Client: The target is the ATP synthase epsilon chain from Mycoplasmoides gallisepticum.

Target sequence: MVKLKVLSPNGTLFDEKIEMVIVKGAEGYAGFMRNTQPSIFAINNSVGYITYPDKTKKSVVIENATLYCNKDLIKIFALDFVIADNLSYDEIMKRKKDLESKIKDTTDTKELIRLQHALDIELLKLKEAK

Starting minibinder sequence: MEPMILMILYIAGRQLFFNGATEDNIVDWLKEIYKEIMKDGTPLDEEEIEDDDVIEEIKELVKEWLPEFKEEEANQ

Predicted starting complex, target first:
Amino acid sequence: MVKLKVLSPNGTLFDEKIEMVIVKGAEGYAGFMRNTQPSIFAINNSVGYITYPDKTKKSVVIENATLYCNKDLIKIFALDFVIADNLSYDEIMKRKKDLESKIKDTTDTKELIRLQHALDIELLKLKEAK
Amino acid sequence: MEPMILMILYIAGRQLFFNGATEDNIVDWLKEIYKEIMKDGTPLDEEEIEDDDVIEEIKELVKEWLPEFKEEEANQ
């Protein structure tokens, strides 16, 4: 067992003991668990997977993150990190519509990039919400 | 600053920049990351740095990195 702590600019998103976390970067998937050698892993917008000590497995939607692993602790610094079981289809669709409307109304290039990234995350969430 | 910590800060700062964050928001996020990493440090560490000195170092790092990020953005 190893502790996974996930921090975002808006606070702690996850702080529980786990068996393993699987995340996706530019070169593919990697798994992290107890006694993984010290490492840093850049996580793209993607679906990851958590295995809990009771063998429960859950998918998680991760918005751009950095994983730092040390023997007894795994830390992820993420823009967002949401367990799929906590996703609400109605809330995702509402945010999606808001984002689509803002994209139509926005001409600033940097804001368009931010809005498109946010929309891409909501689309990932829709796939996981069934 | 330790090279592993620098790598983490660089990756996270770059991610925020390409997500549209301001310089101030990037600095604030990197300060939080640093604090979190140091919370689990070994007791009696001789390499302890004053928080104010680290904060200024982070500000200087972001200031040095932003031109690189902007040039990369322009080439996309």

Consultant: Every structure and binding verdict here comes from computation, not from experiment.

Client: How does the binder mutant M4I+A21D+W29Y fare?

Consultant: It is strongly disfavored by the calculation and has no reliable binding pose. In the starting binder, Met4 on helix 1 touches target Ile40 and Tyr68, loop residue Ala21 grazes target Lys110, and Trp29 on helix 2 covers target Leu7, Ser8, Pro9 and Phe77. Lost packing is plausible, but no single substitution can be blamed.

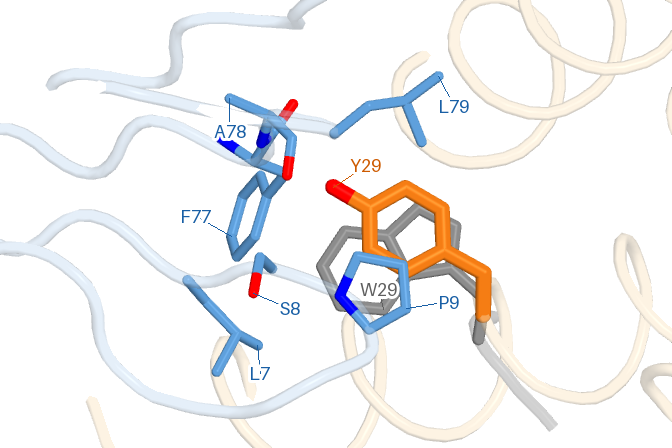
W29Y, with the old side chain gray, the new one orange, and target residues including Leu7, Pro9 and Phe77 blue. These views use one predicted model apiece and draw its polar contacts as dashes; some don't hold up in repeat predictions, and the text doesn't count them.

Client: What about W29V alone?

Consultant: It is expected to reduce affinity sharply, and no convincing complex emerges. Valine is hydrophobic, but probably too small to span the surface from target Pro9 to Phe77 as tryptophan's broad ring does.

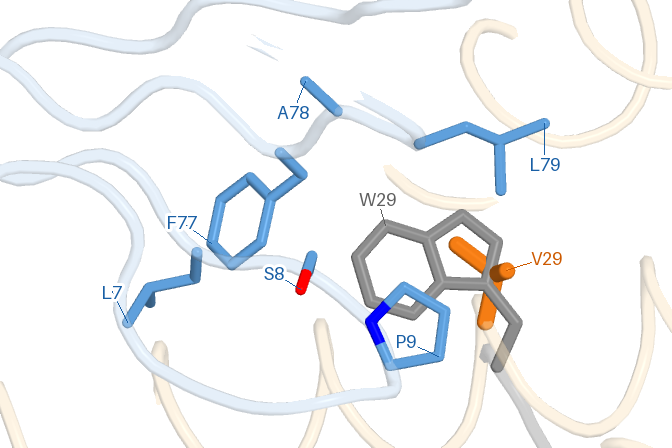
W29V beside target Leu7, Ser8, Pro9 and Phe77.

Client: And M4L+Q15F?

Consultant: The calculation heavily disfavors it, leaving its placement uncertain. Binder Gln15, on helix 1, hydrogen-bonds to target Thr66 and the Ala65 backbone. A bulky nonpolar ring may fit that polar spot poorly, or leucine may fail to replace the flexible Met4 against target Ile40 and Tyr68.

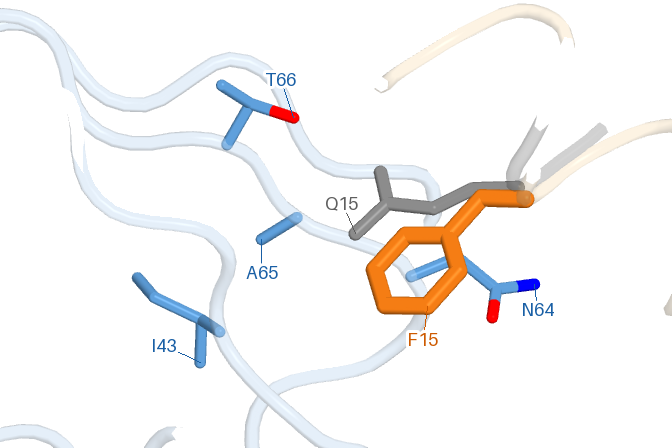
Q15F near target Ile43, Asn64, Ala65 and Thr66.

Client: What does F18S+I37K do?

Consultant: A large loss of affinity is expected, with no dependable pose. Binder Ile37, on helix 2, lies against target Tyr68 and Phe77, so lysine would bring a charge to an aromatic patch near target Lys75. That may be costly, although the mutant also replaces Phe18, whose backbone hydrogen-bonds to target His117.

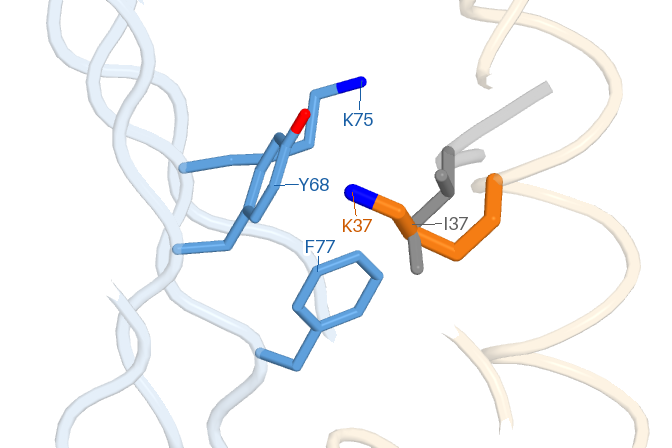
I37K beside target Tyr68, Lys75 and Phe77.

Client: How about I8L?

Consultant: It is strongly favored by the calculation and becomes the best design so far. On helix 1, Leu8 keeps isoleucine's contacts with target Ile40, Tyr68 and Phe77 and adds Thr66. Binder Met4 now reaches target Pro38 and Ser39, and binder Ile11 reaches target Ile40, though the binder's Gln15 and Asn19 lose some packing. Leucine and isoleucine are the same size, so shape presumably seats the helix better on the target's strands.

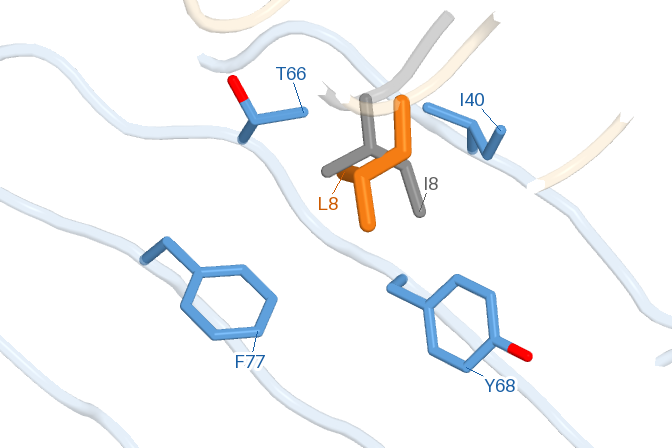
I8L among target Ile40, Thr66, Tyr68 and Phe77.

Client: With Leu8 carried forward, what does N19H do?

Consultant: Predicted affinity is about unchanged, so Asn19 stays. This helix 1 residue touches target Asn64 and hydrogen-bonds to His117. Histidine bonds to target Glu63 instead and adds contact with Leu79, apparently an even trade.

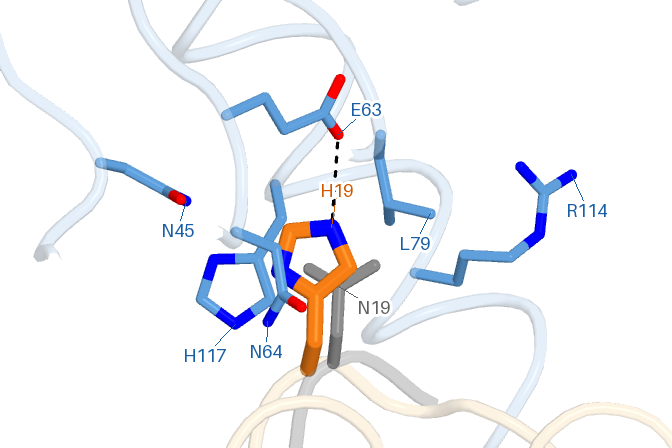
N19H near target Glu63, Asn64, Leu79 and His117.

Client: And Q15A+L16A?

Consultant: The calculation is indifferent, and neither is kept. Ala15 loses glutamine's hydrogen bonds to the target backbone at Ile43 and Ala65, retaining its own backbone bond to target Asn64. Ala16 gives up contact with target Leu79. Both original side chains thus seem dispensable here.

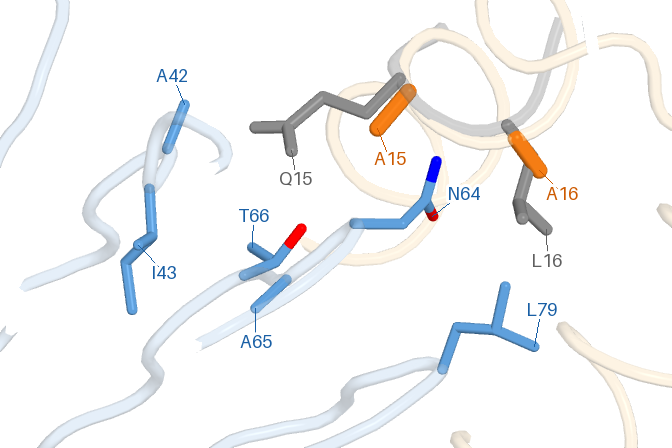
Q15A+L16A beside target Ile43, Asn64, Ala65 and Leu79.

Client: What happens with A12S+E68D?

Consultant: Affinity is expected to hold level, so the pair is set aside. Ser12 on helix 1 hydrogen-bonds to target Thr66, which alanine only brushes, but binder Ile11 loses target Ile40 and Thr66, perhaps cancelling the gain. Binder position 68, on helix 3, makes no lasting contact either way.

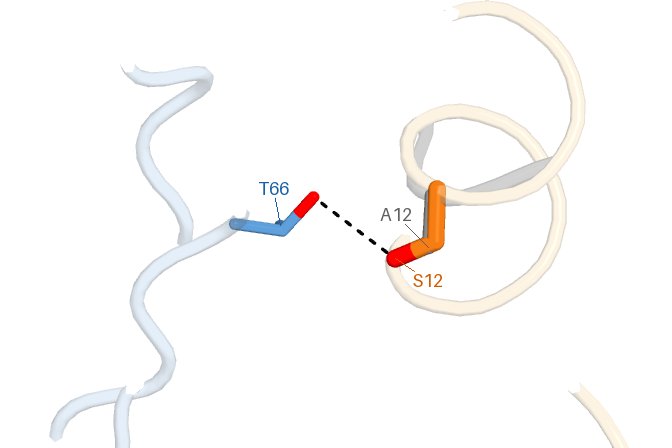
A12S next to target Thr66.

Client: How does M1F+E36D+K39I compare?

Consultant: It is disfavored by the calculation. On helix 2, Asp36 keeps glutamate's salt bridges to target Lys5 and Lys75 but loses its packing against Lys5. Ile39 removes a positive charge near that same lysine, which ought to help, and binder position 1 stays clear of the target. These contacts don't readily explain the decline.

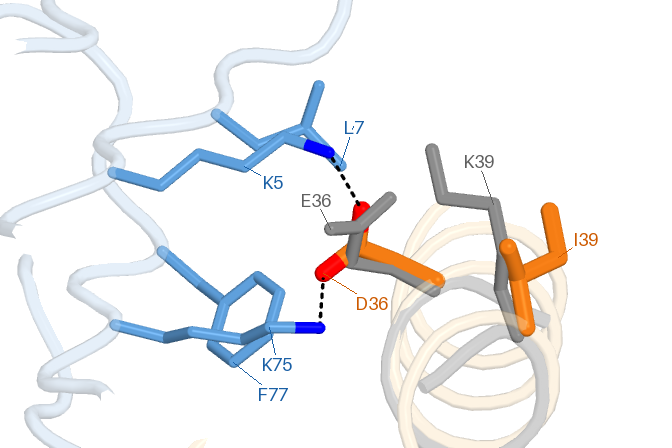
E36D+K39I near target Lys5, Leu7, Lys75 and Phe77.

Client: What about I37S?

Consultant: It comes out neutral in the calculation, and Ile37 remains. Serine largely gives up the packing against target Tyr68 and Phe77, while binder Ile5 picks up Tyr68 and binder Asp40 takes over from Glu36 in bridging to target Lys5. Lost bulk at position 37 therefore seems insufficient to explain F18S+I37K.

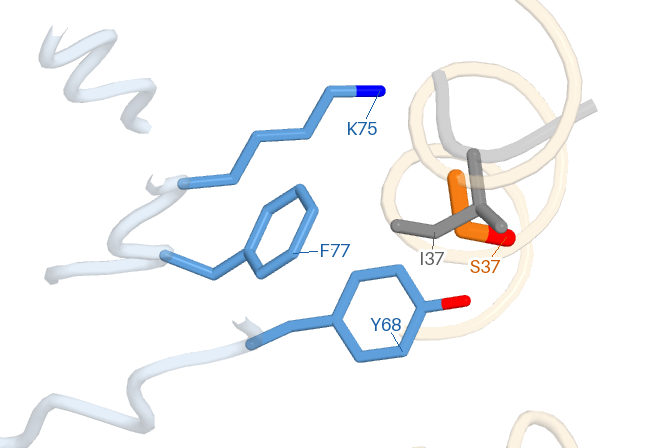
I37S beside target Tyr68, Lys75 and Phe77.

Client: And E36D+E50L?

Consultant: This is expected to enhance affinity slightly, making it the best design so far. Asp36 holds both salt bridges, to target Lys5 and Lys75, with less packing than glutamate. Binder position 50 sits in a loop without steady target contact before or after, so the interface offers no clear reason for the gain.

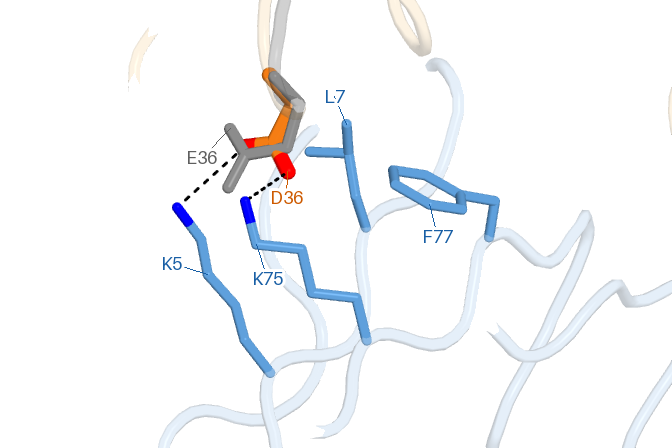
E36D facing target Lys5, Leu7, Lys75 and Phe77.

Client: From there, what does Q15F+F18R+I33S do?

Consultant: It is strongly disfavored by the calculation, with no trustworthy arrangement of the chains. It puts a ring where Gln15 bonds to the target's Ala65 backbone, adds charge where Phe18 skims target Ile113 and His117, and shrinks Ile33, a helix 2 contact with target Phe77. Any of these could contribute.

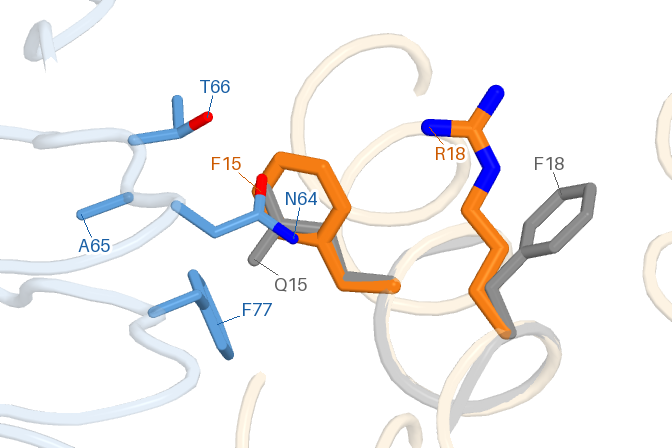
Q15F+F18R, with the old binder overlaid on the new pose, near target Asn64, Ala65, Thr66 and Phe77.

Client: How about N19A+E32I?

Consultant: No real change in affinity is predicted, and the pair is not adopted. On helix 2, Ile32 rests against target Leu7 and Pro9, whereas glutamate hardly reaches Leu7. Ala19 loses the hydrogen bond to target His117. The effects may offset each other, or both may be small.

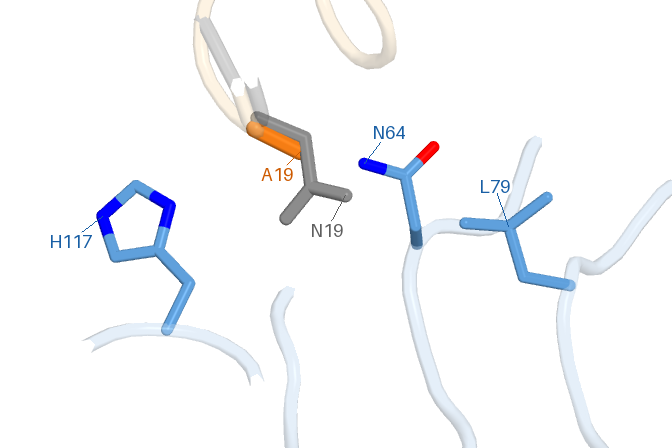
N19A near target Asn64, Leu79 and His117.

Client: And A12V+L16R+G20E?

Consultant: Expected affinity falls steeply, and the binder cannot be placed with confidence. Valine adds bulk beside target Thr66, arginine puts charge at a hydrophobic contact with target Leu79, and glutamate replaces a loop glycine near target Lys110, Ile113 and Arg114. Crowding, misplaced charge and loop strain are all possible causes.

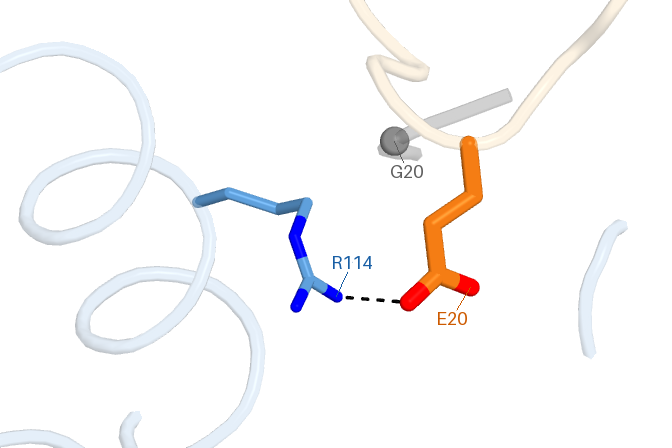
G20E near target Arg114, with the old binder superimposed on the new pose.

Client: What about Q15K+E32I+D36E?

Consultant: The calculation slightly favors it, and all three substitutions enter the best design so far. Lys15 hydrogen-bonds to the target backbone at Ile43 instead of Ala65, and lies along Asn64 and Ala65. Ile32 adds nonpolar contact with target Leu7 and Pro9, while the longer, restored Glu36 again packs against target Lys5 and Lys75. The credit cannot be divided among them.

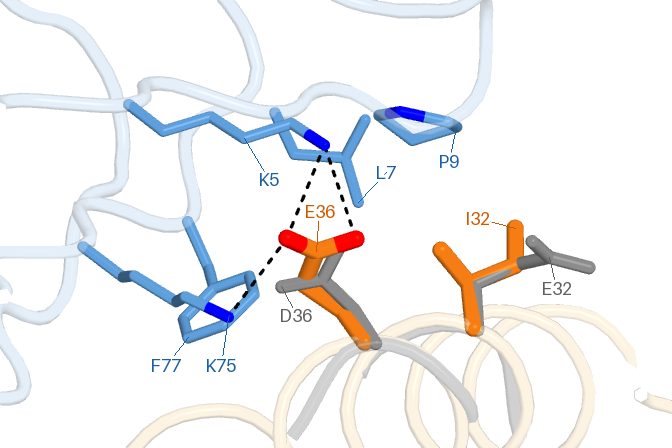
D36E+E32I beside target Lys5, Leu7, Pro9, Lys75 and Phe77.

Client: How does L8Y+K15T fare on that background?

Consultant: It is expected to reduce affinity greatly, with no credible pose. Tyrosine may be too large or polar for Leu8's place among target Ile40, Thr66, Tyr68 and Phe77. Threonine probably cannot reach target Ile43, though the earlier tolerance of Ala15 suggests that this matters less.

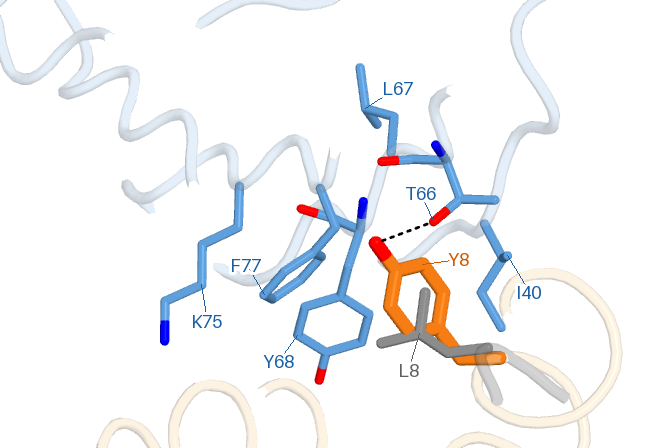
L8Y among target Ile40, Thr66, Tyr68 and Phe77.

Client: And L8F alone?

Consultant: The calculation disfavors it. Phenylalanine keeps all of leucine's partners and adds target Leu67, but binder Ile11 loses target Ala42 and Thr66, and binder Asn19 stops packing against target His117. The larger ring seems to gain contact at its neighbors' expense.

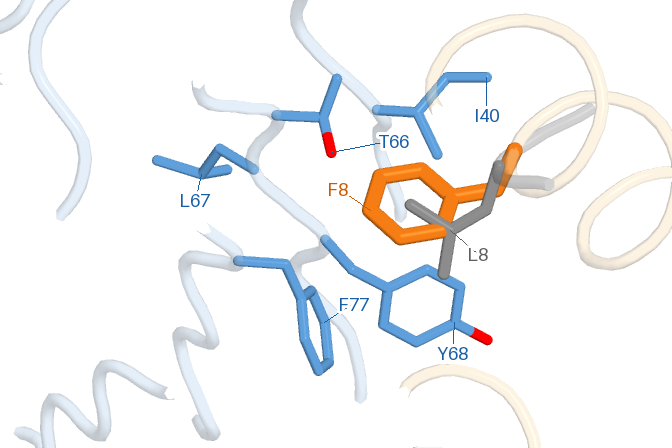
L8F among target Ile40, Thr66, Leu67, Tyr68 and Phe77.

Client: What does L8Q+K15Y do?

Consultant: Much weaker binding is predicted. Gln8 hydrogen-bonds to target Thr66 but loses Tyr68, and binder Met4 loses target Pro38, Ser39 and Tyr68. Tyr15 keeps lysine's contacts except the backbone bond to target Asn64. A polar amide likely suits the largely hydrophobic site poorly, though the tyrosine may share responsibility.

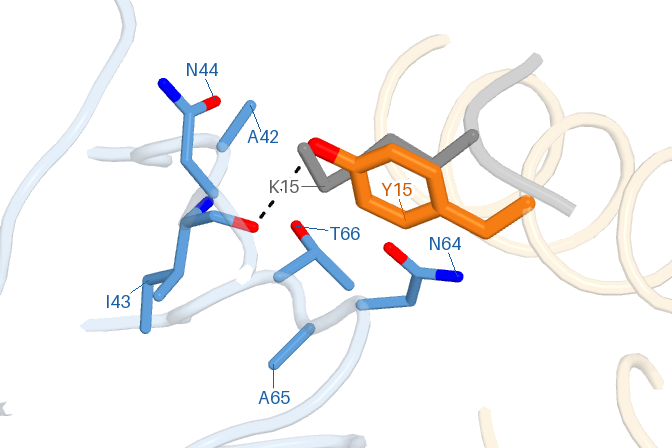
K15Y near target Ile43, Asn64, Ala65 and Thr66.

Client: And L8V+A12S+N19A?

Consultant: The calculation has no clear preference, so none is kept. The smaller Val8 retains target Thr66 and Phe77 but loses Ile40 and Tyr68, and Ala19 loses target His117. A hydrogen bond from Ser12 to target Thr66 and a salt bridge from binder Glu73 to target Lys110 may compensate.

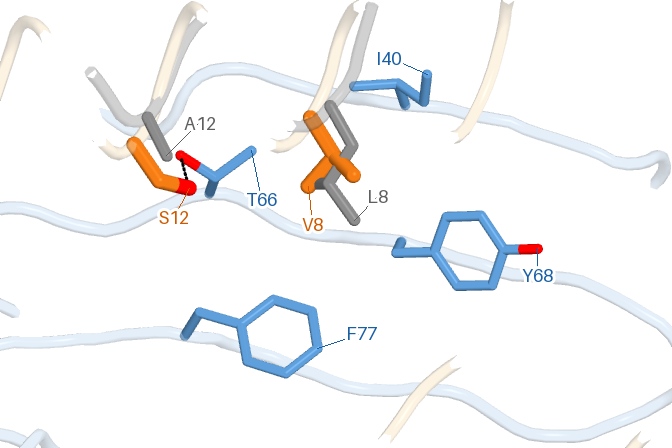
L8V+A12S beside target Ile40, Thr66, Tyr68 and Phe77.

Client: Which design is best overall?

Consultant: The one carrying I8L+Q15K+E32I+E50L, with position 36 back at glutamate. It is strongly favored over the start by the calculation and has a confidently modelled interface, with I8L the one large step.

Its sequence is: MEPMILMLLYIAGRKLFFNGATEDNIVDWLKIIYKEIMKDGTPLDEEEILDDDVIEEIKELVKEWLPEFKEEEANQ

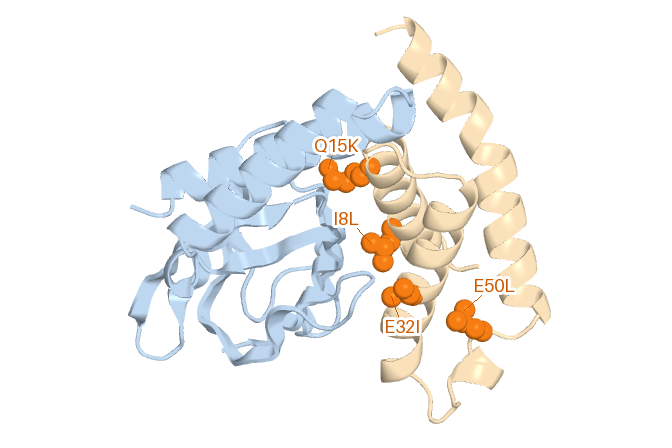
The whole final complex, with the target pale blue, the binder pale orange and side chains that differ from the start as orange spheres.

Client: So what does this target want from a binder?

Consultant: The predictions favor two helices covering the target's hydrophobic strand surface around Ile40, Tyr68 and Phe77. On helix 1, they prefer leucine at position 8, flanked by nonpolar Met4, Met7 and Ile11. Isoleucine and phenylalanine do worse there, while valine breaks even alongside other substitutions. On helix 2, they favor the broad ring of Trp29 against target Pro9 and Phe77, with binder Ile32 and Ile33 packing nearby. An acidic residue at binder position 36 pairs with target Lys5 and Lys75, supported by binder Asp40.

Binder positions 15, 16, 19 and 37 tolerate some small side chains despite their contacts. The predictions argue against shrinking Trp29 to valine or putting a ring at position 8. More tentatively, since these appear only in combinations, they argue against glutamine at 8, aromatics at 15, serine at 33 and positive charge at 16 or 37.